# Side-chain replacements in a nanobody against ribosomal protein bS20

The target was small ribosomal subunit protein bS20 from the Patescibacteria group.

Target sequence: MPITKSAKKALRQNKRRRQRNLRQLNAMREIIKKIRKLVDENKKAAEGEPRQGREEALKLLPQAYKVIDKTAKIGVIKRNNAARKKSRLTKLISRGSSETAPKQS

Starting nanobody, numbered sequentially rather than by an antibody scheme: EVQLVESGGGLVQPGGSLRLSCVGSGRNYRPAITGWYRQAPGQEPEFLARIVGLDWTEYADSVKGRFTISRDLAKSTVYLQMDYLKPEDTAVYYCNALTYSSPEDAWGQGTQVTVSS

The two are predicted to dock like this:
Amino acid sequence: MPITKSAKKALRQNKRRRQRNLRQLNAMREIIKKIRKLVDENKKAAEGEPRQGREEALKLLPQAYKVIDKTAKIGVIKRNNAARKKSRLTKLISRGSSETAPKQS
Amino acid sequence: EVQLVESGGGLVQPGGSLRLSCVGSGRNYRPAITGWYRQAPGQEPEFLARIVGLDWTEYADSVKGRFTISRDLAKSTVYLQMDYLKPEDTAVYYCNALTYSSPEDAWGQGTQVTVSS
Repeated sequence: MPITKSAKKALRQNKRRRQRNLRQLNAMREIIKKIRKLVDENKKAAEGEPRQGREEALKLLPQAYKVIDKTAKIGVIKRNNAARKKSRLTKLISRGSSETAPKQS
Repeated sequence: EVQLVESGGGLVQPGGSLRLSCVGSGRNYRPAITGWYRQAPGQEPEFLARIVGLDWTEYADSVKGRFTISRDLAKSTVYLQMDYLKPEDTAVYYCNALTYSSPEDAWGQGTQVTVSS
């Protein structure tokens, strides 16, 4: 019935790891949300106005990539999931498809 | 207006290496993202590699460990070093940039890479 010293230490380490993982996941979610909000503000801009939301989103994109990659590095998300998230963010900011090359004849 | 010009393609034997260059030009050219894609005849375009910001790199799994993206900011040039080339790497290679100064993506004209005996 009494918890061993080894079991008690493992429980504390798992709690710290869980908290660290949640902080990292939340950081990733927050920067993705901020970029999406900037893009939404850009869509609401009147035609012919400067595209300020796109520029600000592009300035944040390097940090978003960093946070997404770190989230995958610590195992909170899979590497393929991280690649999809980065690609989706880039497509979201791009007016055209940044994943589409010019067509060949 | 931003313009991109690729060079360095050619014919190479299997197992060989090539280094592609992409020179960017235009007023106040400062890309936020630069990258490389390829397209073989009859295929959809394939993402290969990109640099985000100063030094964050991403590679497609199909080329990781064989291809290396790099750049020279002073020359406004992005490179793709391609090692251990295989016949399935045969394609037209395109560079791409998303810049702070242009509302649209910039694309190069493409450079042909052919890997054959």

All structures and binding outcomes below came from prediction, and none was measured.

## 1. G53A + Y100R

In the nanobody, Gly53 of CDR2 grazed target Pro62, and Tyr100 of CDR3 lay against target Leu58 and Lys59. Predicted affinity was essentially unchanged, so the starting design remained the running best.

Ala53 made no consistent contact, while Arg100 kept both of the tyrosine's partners, probably through its long aliphatic stem. Framework Trp107 gained hydrogen bonds to target Thr100 without evident benefit.

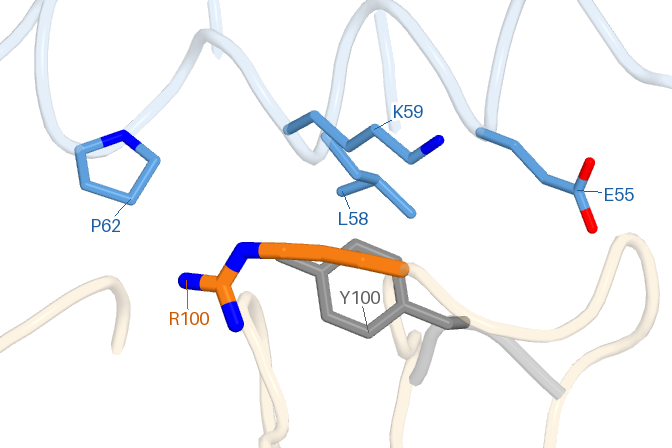
Y100R near target Glu55, Leu58, Lys59 and Pro62, with the old side chain gray, the new one orange and target residues blue. In every panel, a dashed line is a polar contact in that particular model; some don't hold up in repeat predictions, and the text doesn't count them.

## 2. G53F

Gly53, with no side chain, only brushed target Pro62. The variant was predicted to bind better and became the running best.

Phe53 packed against target Leu61, Pro62 and Tyr65, and covering this hydrophobic helical patch probably explained the gain. Elsewhere in the nanobody, Glu58 formed a salt bridge with target Lys91, Tyr37 met target Ser98 and Trp107 hydrogen-bonded to the backbone of target Thr100, while Ile33 lost target Leu61.

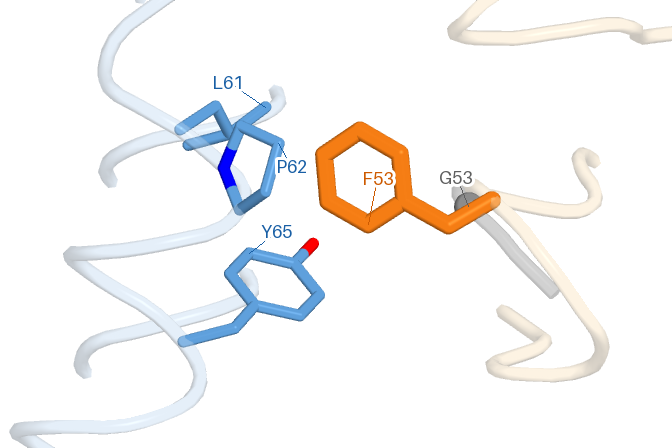
G53F beside target Leu61, Pro62 and Tyr65, with the old binder laid onto the new pose.

## 3. F53E + N96D

Phe53 covered target Leu61, Pro62 and Tyr65, whereas Asn96 of CDR3 scarcely reached target Ser97. Predicted affinity was lower, and the pair was discarded.

No reliable binding arrangement emerged. A carboxylate would be poorly solvated against that hydrophobic patch, although N96D may also have contributed.

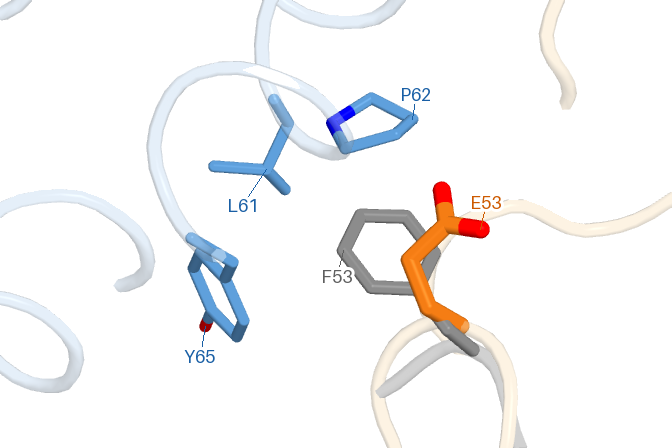
F53E with target Leu61, Pro62 and Tyr65.

## 4. N96T + S102H

Asn96 made marginal contact with target Ser97, and the backbone of Ser102 in CDR3 hydrogen-bonded to target Glu55. This variant was predicted to bind worse than the running best.

Its placement on the target was uncertain. Either the branched threonine or the bulkier histidine might have disturbed CDR3.

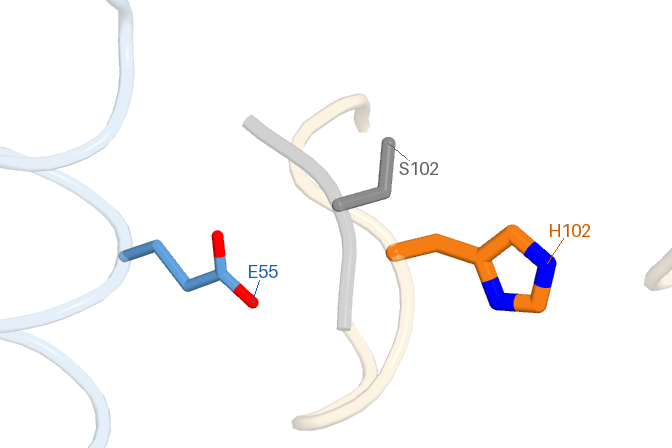
S102H beside target Glu55.

## 5. E104P + D105P

In CDR3, Glu104 grazed target Arg51. Asp105 formed a salt bridge with target Arg54 and both hydrogen-bonded to and packed against target Ser97. The double replacement lowered predicted affinity.

The complex could not be modelled with confidence. Proline cannot supply the aspartate's charged interactions, and two in succession would also restrict the loop's backbone.

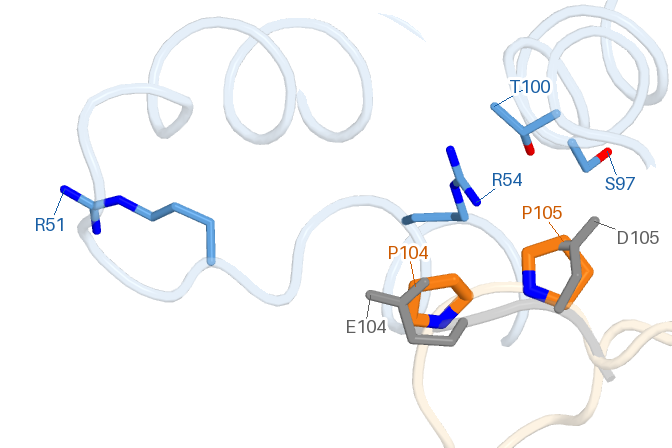
E104P + D105P with target Arg51, Arg54, Ser97 and Thr100.

## 6. T99W

Thr99 of CDR3 made only slight contact with target Leu58. With tryptophan there, the nanobody was predicted to bind worse.

Trp99 made no more contact than threonine had. Meanwhile, Tyr37 lost target Ser98 and Trp107 lost its hydrogen bond to the backbone of target Thr100, suggesting that the large indole unsettled other parts of the interface.

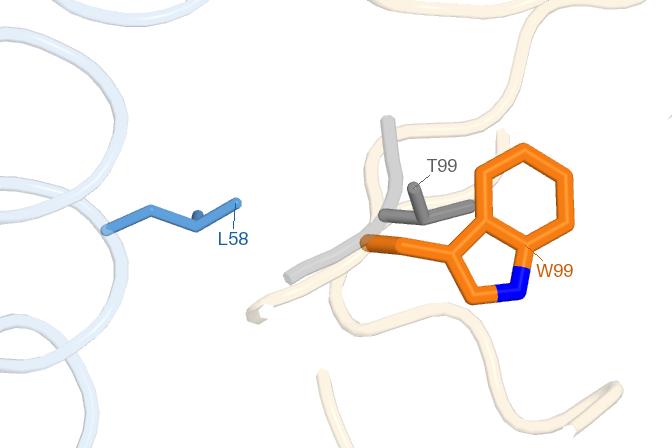
T99W near target Leu58.

## 7. I33Y + Y100F

Ile33 of CDR1 rested on target Leu58, and Tyr100 on target Leu58 and Lys59. Predicted affinity was far lower than for the running best.

No dependable pose was obtained. Y100F removed only a hydroxyl, so crowding by the larger Tyr33 was the likelier cause, though it was not tested alone.

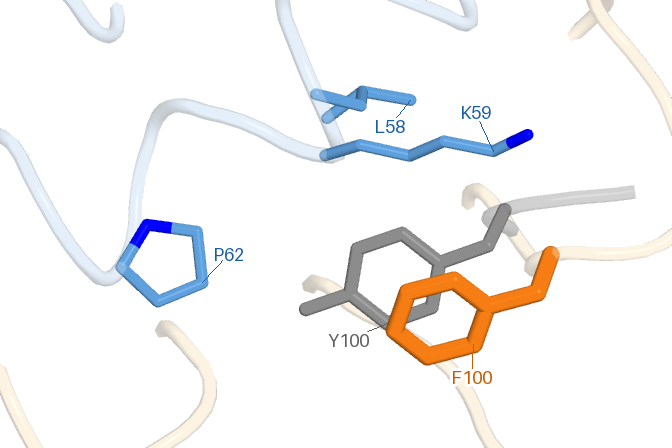
Y100F with target Leu58, Lys59 and Pro62, the variant laid onto the earlier design's pose.

## 8. W56E + D105E

Trp56 of CDR2 lay against target Tyr65, Lys86 and Ser87, while Asp105 engaged target Arg54 and Ser97. The resulting nanobody was predicted to bind worse.

Its binding mode was unresolved. Glutamate at 56 might have suited the nearby lysine, but it removed a broad aromatic surface. At 105 it kept the charge, but its extra length may have misplaced the carboxylate.

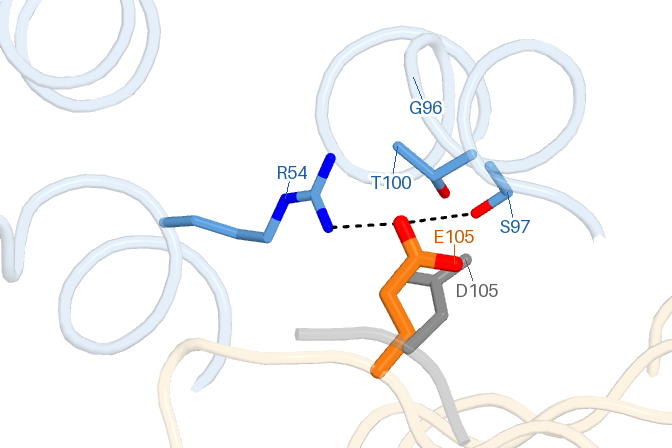
D105E with target Arg54, Gly96, Ser97 and Thr100.

## 9. N96T + Y100W

Asn96 sat at the fringe of target Ser97, and Tyr100 contacted target Leu58 and Lys59. Predicted affinity fell below that of the running best.

The model gave no trustworthy contacts. All three variants that replaced Asn96 had fared worse, hinting at a role in supporting CDR3, but each carried a second replacement, here a bulky tryptophan.

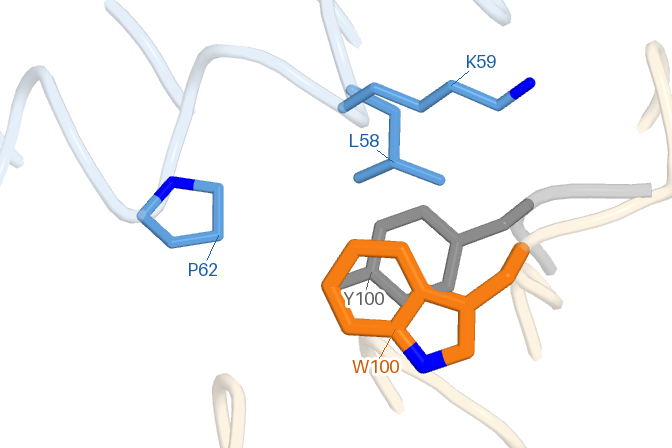
Y100W beside target Leu58, Lys59 and Pro62.

## 10. R50F + F53W

In CDR2, Arg50 packed against target Thr90, and Phe53 against target Leu61, Pro62 and Tyr65. Together, the replacements were predicted to weaken binding.

The nanobody found no well-defined position. Tryptophan may have been too large for the patch, or the rigid Phe50 may have fitted less well than the flexible arginine.

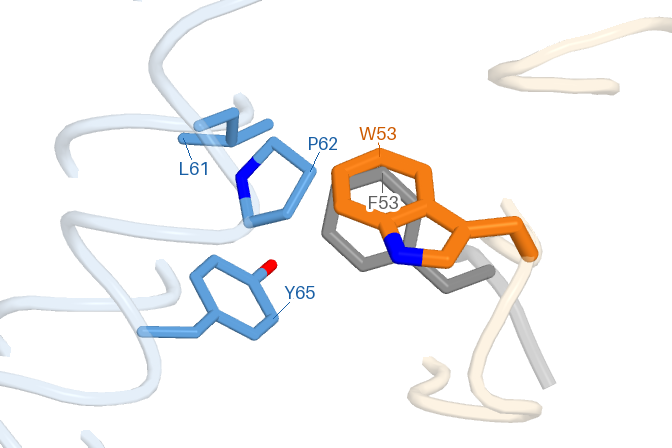
F53W with target Leu61, Pro62 and Tyr65.

## 11. F53L + W56F

Phe53 contacted target Leu61, Pro62 and Tyr65, and Trp56 contacted target Tyr65, Lys86 and Ser87. Predicted affinity was higher, and both replacements entered the running best.

Both new residues kept their predecessors' partners, and Phe56 added target Ala83. Ile33 regained target Leu61 and Val52 reached target Thr90, although Arg50 lost that threonine and Glu58 lost its salt bridge to target Lys91. The smaller hydrophobic pair may have let CDR2 sit more closely, but the separate contributions were unknown.

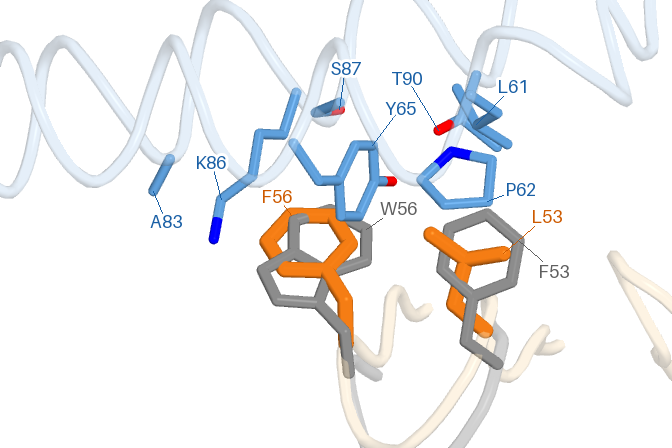
F53L + W56F with target Leu61, Pro62, Tyr65, Ala83, Lys86, Ser87 and Thr90.

## 12. L54K + P103G

Leu54 of CDR2 had no persistent target contact, and Pro103 of CDR3 rested on target Arg51. The variant was predicted to bind better, so it took over as the running best.

Lys54 also made no lasting contact, but the backbone of Gly103 hydrogen-bonded to target Arg54. Asp105 gained a hydrogen bond to target Thr100, while Tyr100 lost target Lys59. Glycine's flexibility plausibly let CDR3 settle, although an indirect effect of Lys54 could not be excluded.

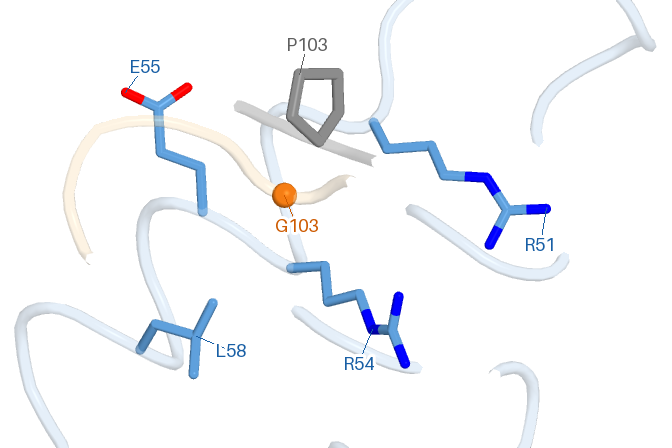
P103G with target Arg51, Arg54, Glu55 and Leu58.

## 13. L98V + Y100F

In CDR3, Leu98 packed against target Arg54 and Leu58, and Tyr100 against target Leu58 and Pro62. Predicted affinity stayed about level, and neither replacement was kept.

Phe100 preserved both contacts, suggesting that the hydroxyl was dispensable and pointing further to I33Y in step 7. The shorter Val98 reached only target Leu58. Ile33 also lost target Leu61, and Asp105 its hydrogen bond to target Thr100, at no evident net cost.

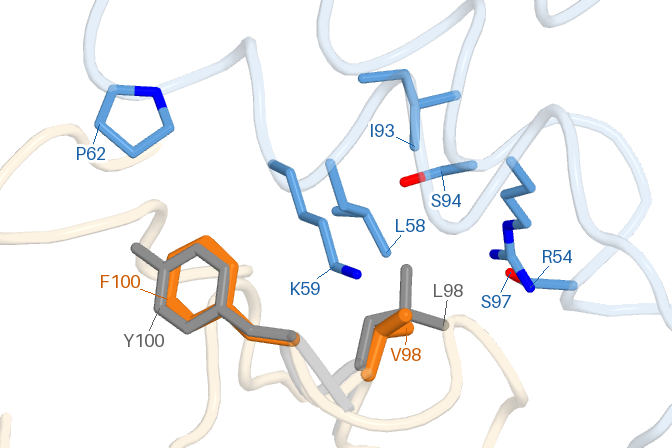
L98V + Y100F with target Arg54, Leu58, Lys59, Pro62, Ile93, Ser94 and Ser97.

## 14. T99L

Thr99 again only skimmed target Leu58. The variant was predicted to bind about as well as the running best, which was retained.

Leu99 remained just as peripheral, though Tyr100 recovered target Lys59. Together with step 6, this suggested that position 99 tolerated moderate bulk but offered little surface to bury.

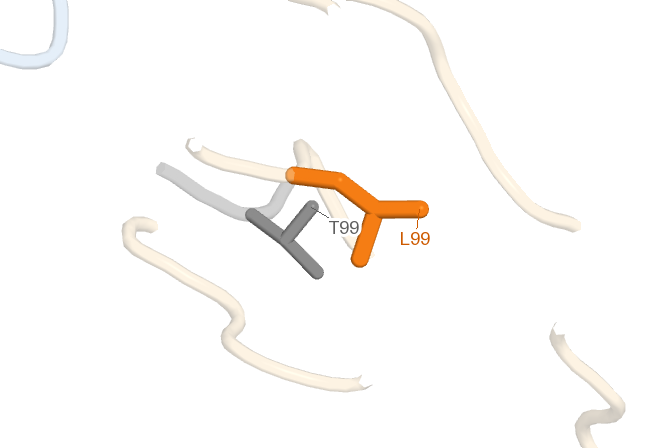
T99L, with no target residue close enough to be drawn.

## 15. E104R

Glu104 lightly touched target Arg51 and Arg54. Reversing its charge made no clear difference to predicted affinity, and the running best stood.

Arg104 grazed only target Arg54. The side chain was probably too exposed to solvent for its charge to matter much.

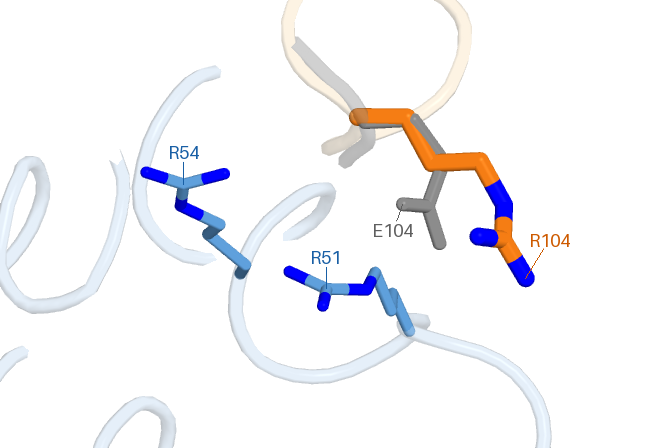
E104R near target Arg51 and Arg54.

## 16. F56L + G103F

Phe56 spanned target Tyr65, Ala83, Lys86 and Ser87, and the backbone of Gly103 hydrogen-bonded to target Arg54. This variant was predicted to bind far worse.

Leu56 retained only target Tyr65, and Phe103 lay against target Arg51 and Gln52 without the backbone bond. Ile33 lost target Leu61 and Asp105 its bond to target Thr100, while Tyr37 gained target Ser97 and Tyr100 gained target Lys59. Reduced packing in CDR2 and a rearranged CDR3 could each have contributed.

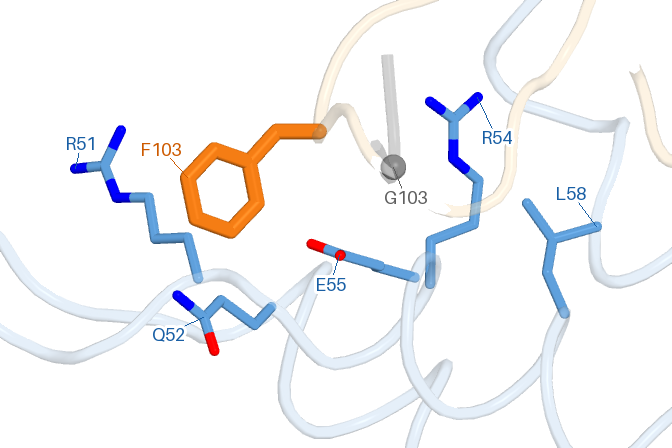
G103F with target Arg51, Gln52, Arg54, Glu55 and Leu58.

## The resulting design

The overall best was the design from step 12, carrying G53L + L54K + W56F + P103G. Its interface was modelled with confidence, and its predicted affinity was far higher than that of the starting nanobody.

Final sequence: EVQLVESGGGLVQPGGSLRLSCVGSGRNYRPAITGWYRQAPGQEPEFLARIVLKDFTEYADSVKGRFTISRDLAKSTVYLQMDYLKPEDTAVYYCNALTYSSGEDAWGQGTQVTVSS

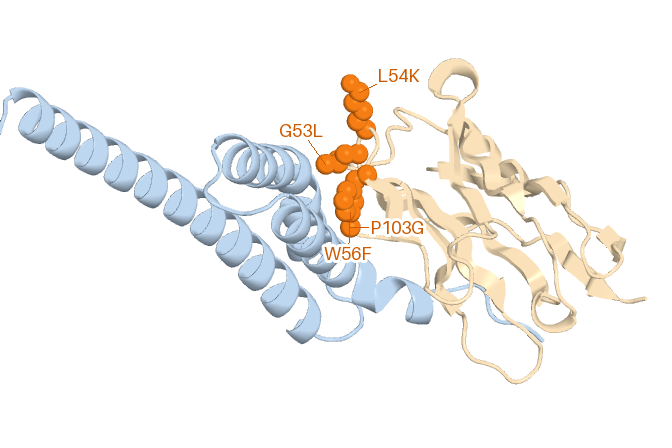
The final complex, with the target pale blue, the binder pale orange and side chains that differ from the start as orange spheres.

## What the predictions favored

The predictions favored hydrophobic coverage of the target's helical face. Leucine or phenylalanine at nanobody position 53 covered target Leu61, Pro62 and Tyr65, and an aromatic residue at 56, phenylalanine in the best design, reached from target Tyr65 to Lys86 and Ser87. The nanobody's Ile33, Leu98 and Tyr100 gathered around target Leu58.

In CDR3, the favored arrangement had a flexible glycine at 103 and a short acidic aspartate at 105, both engaging target Arg54. Framework Gln39, Pro45, Tyr94 and Trp107, never varied, held the target's tail from Thr100 to Gln104. Nanobody positions 99 and 104 offered no gain from the residues tried.

Tryptophan at nanobody position 99 was the only replacement disfavored on its own. Tyrosine at 33, phenylalanine at 50 or 103, glutamate or tryptophan at 53, glutamate or leucine at 56, and replacements of Asn96 or Asp105 also appeared best avoided, but that evidence came only from paired changes.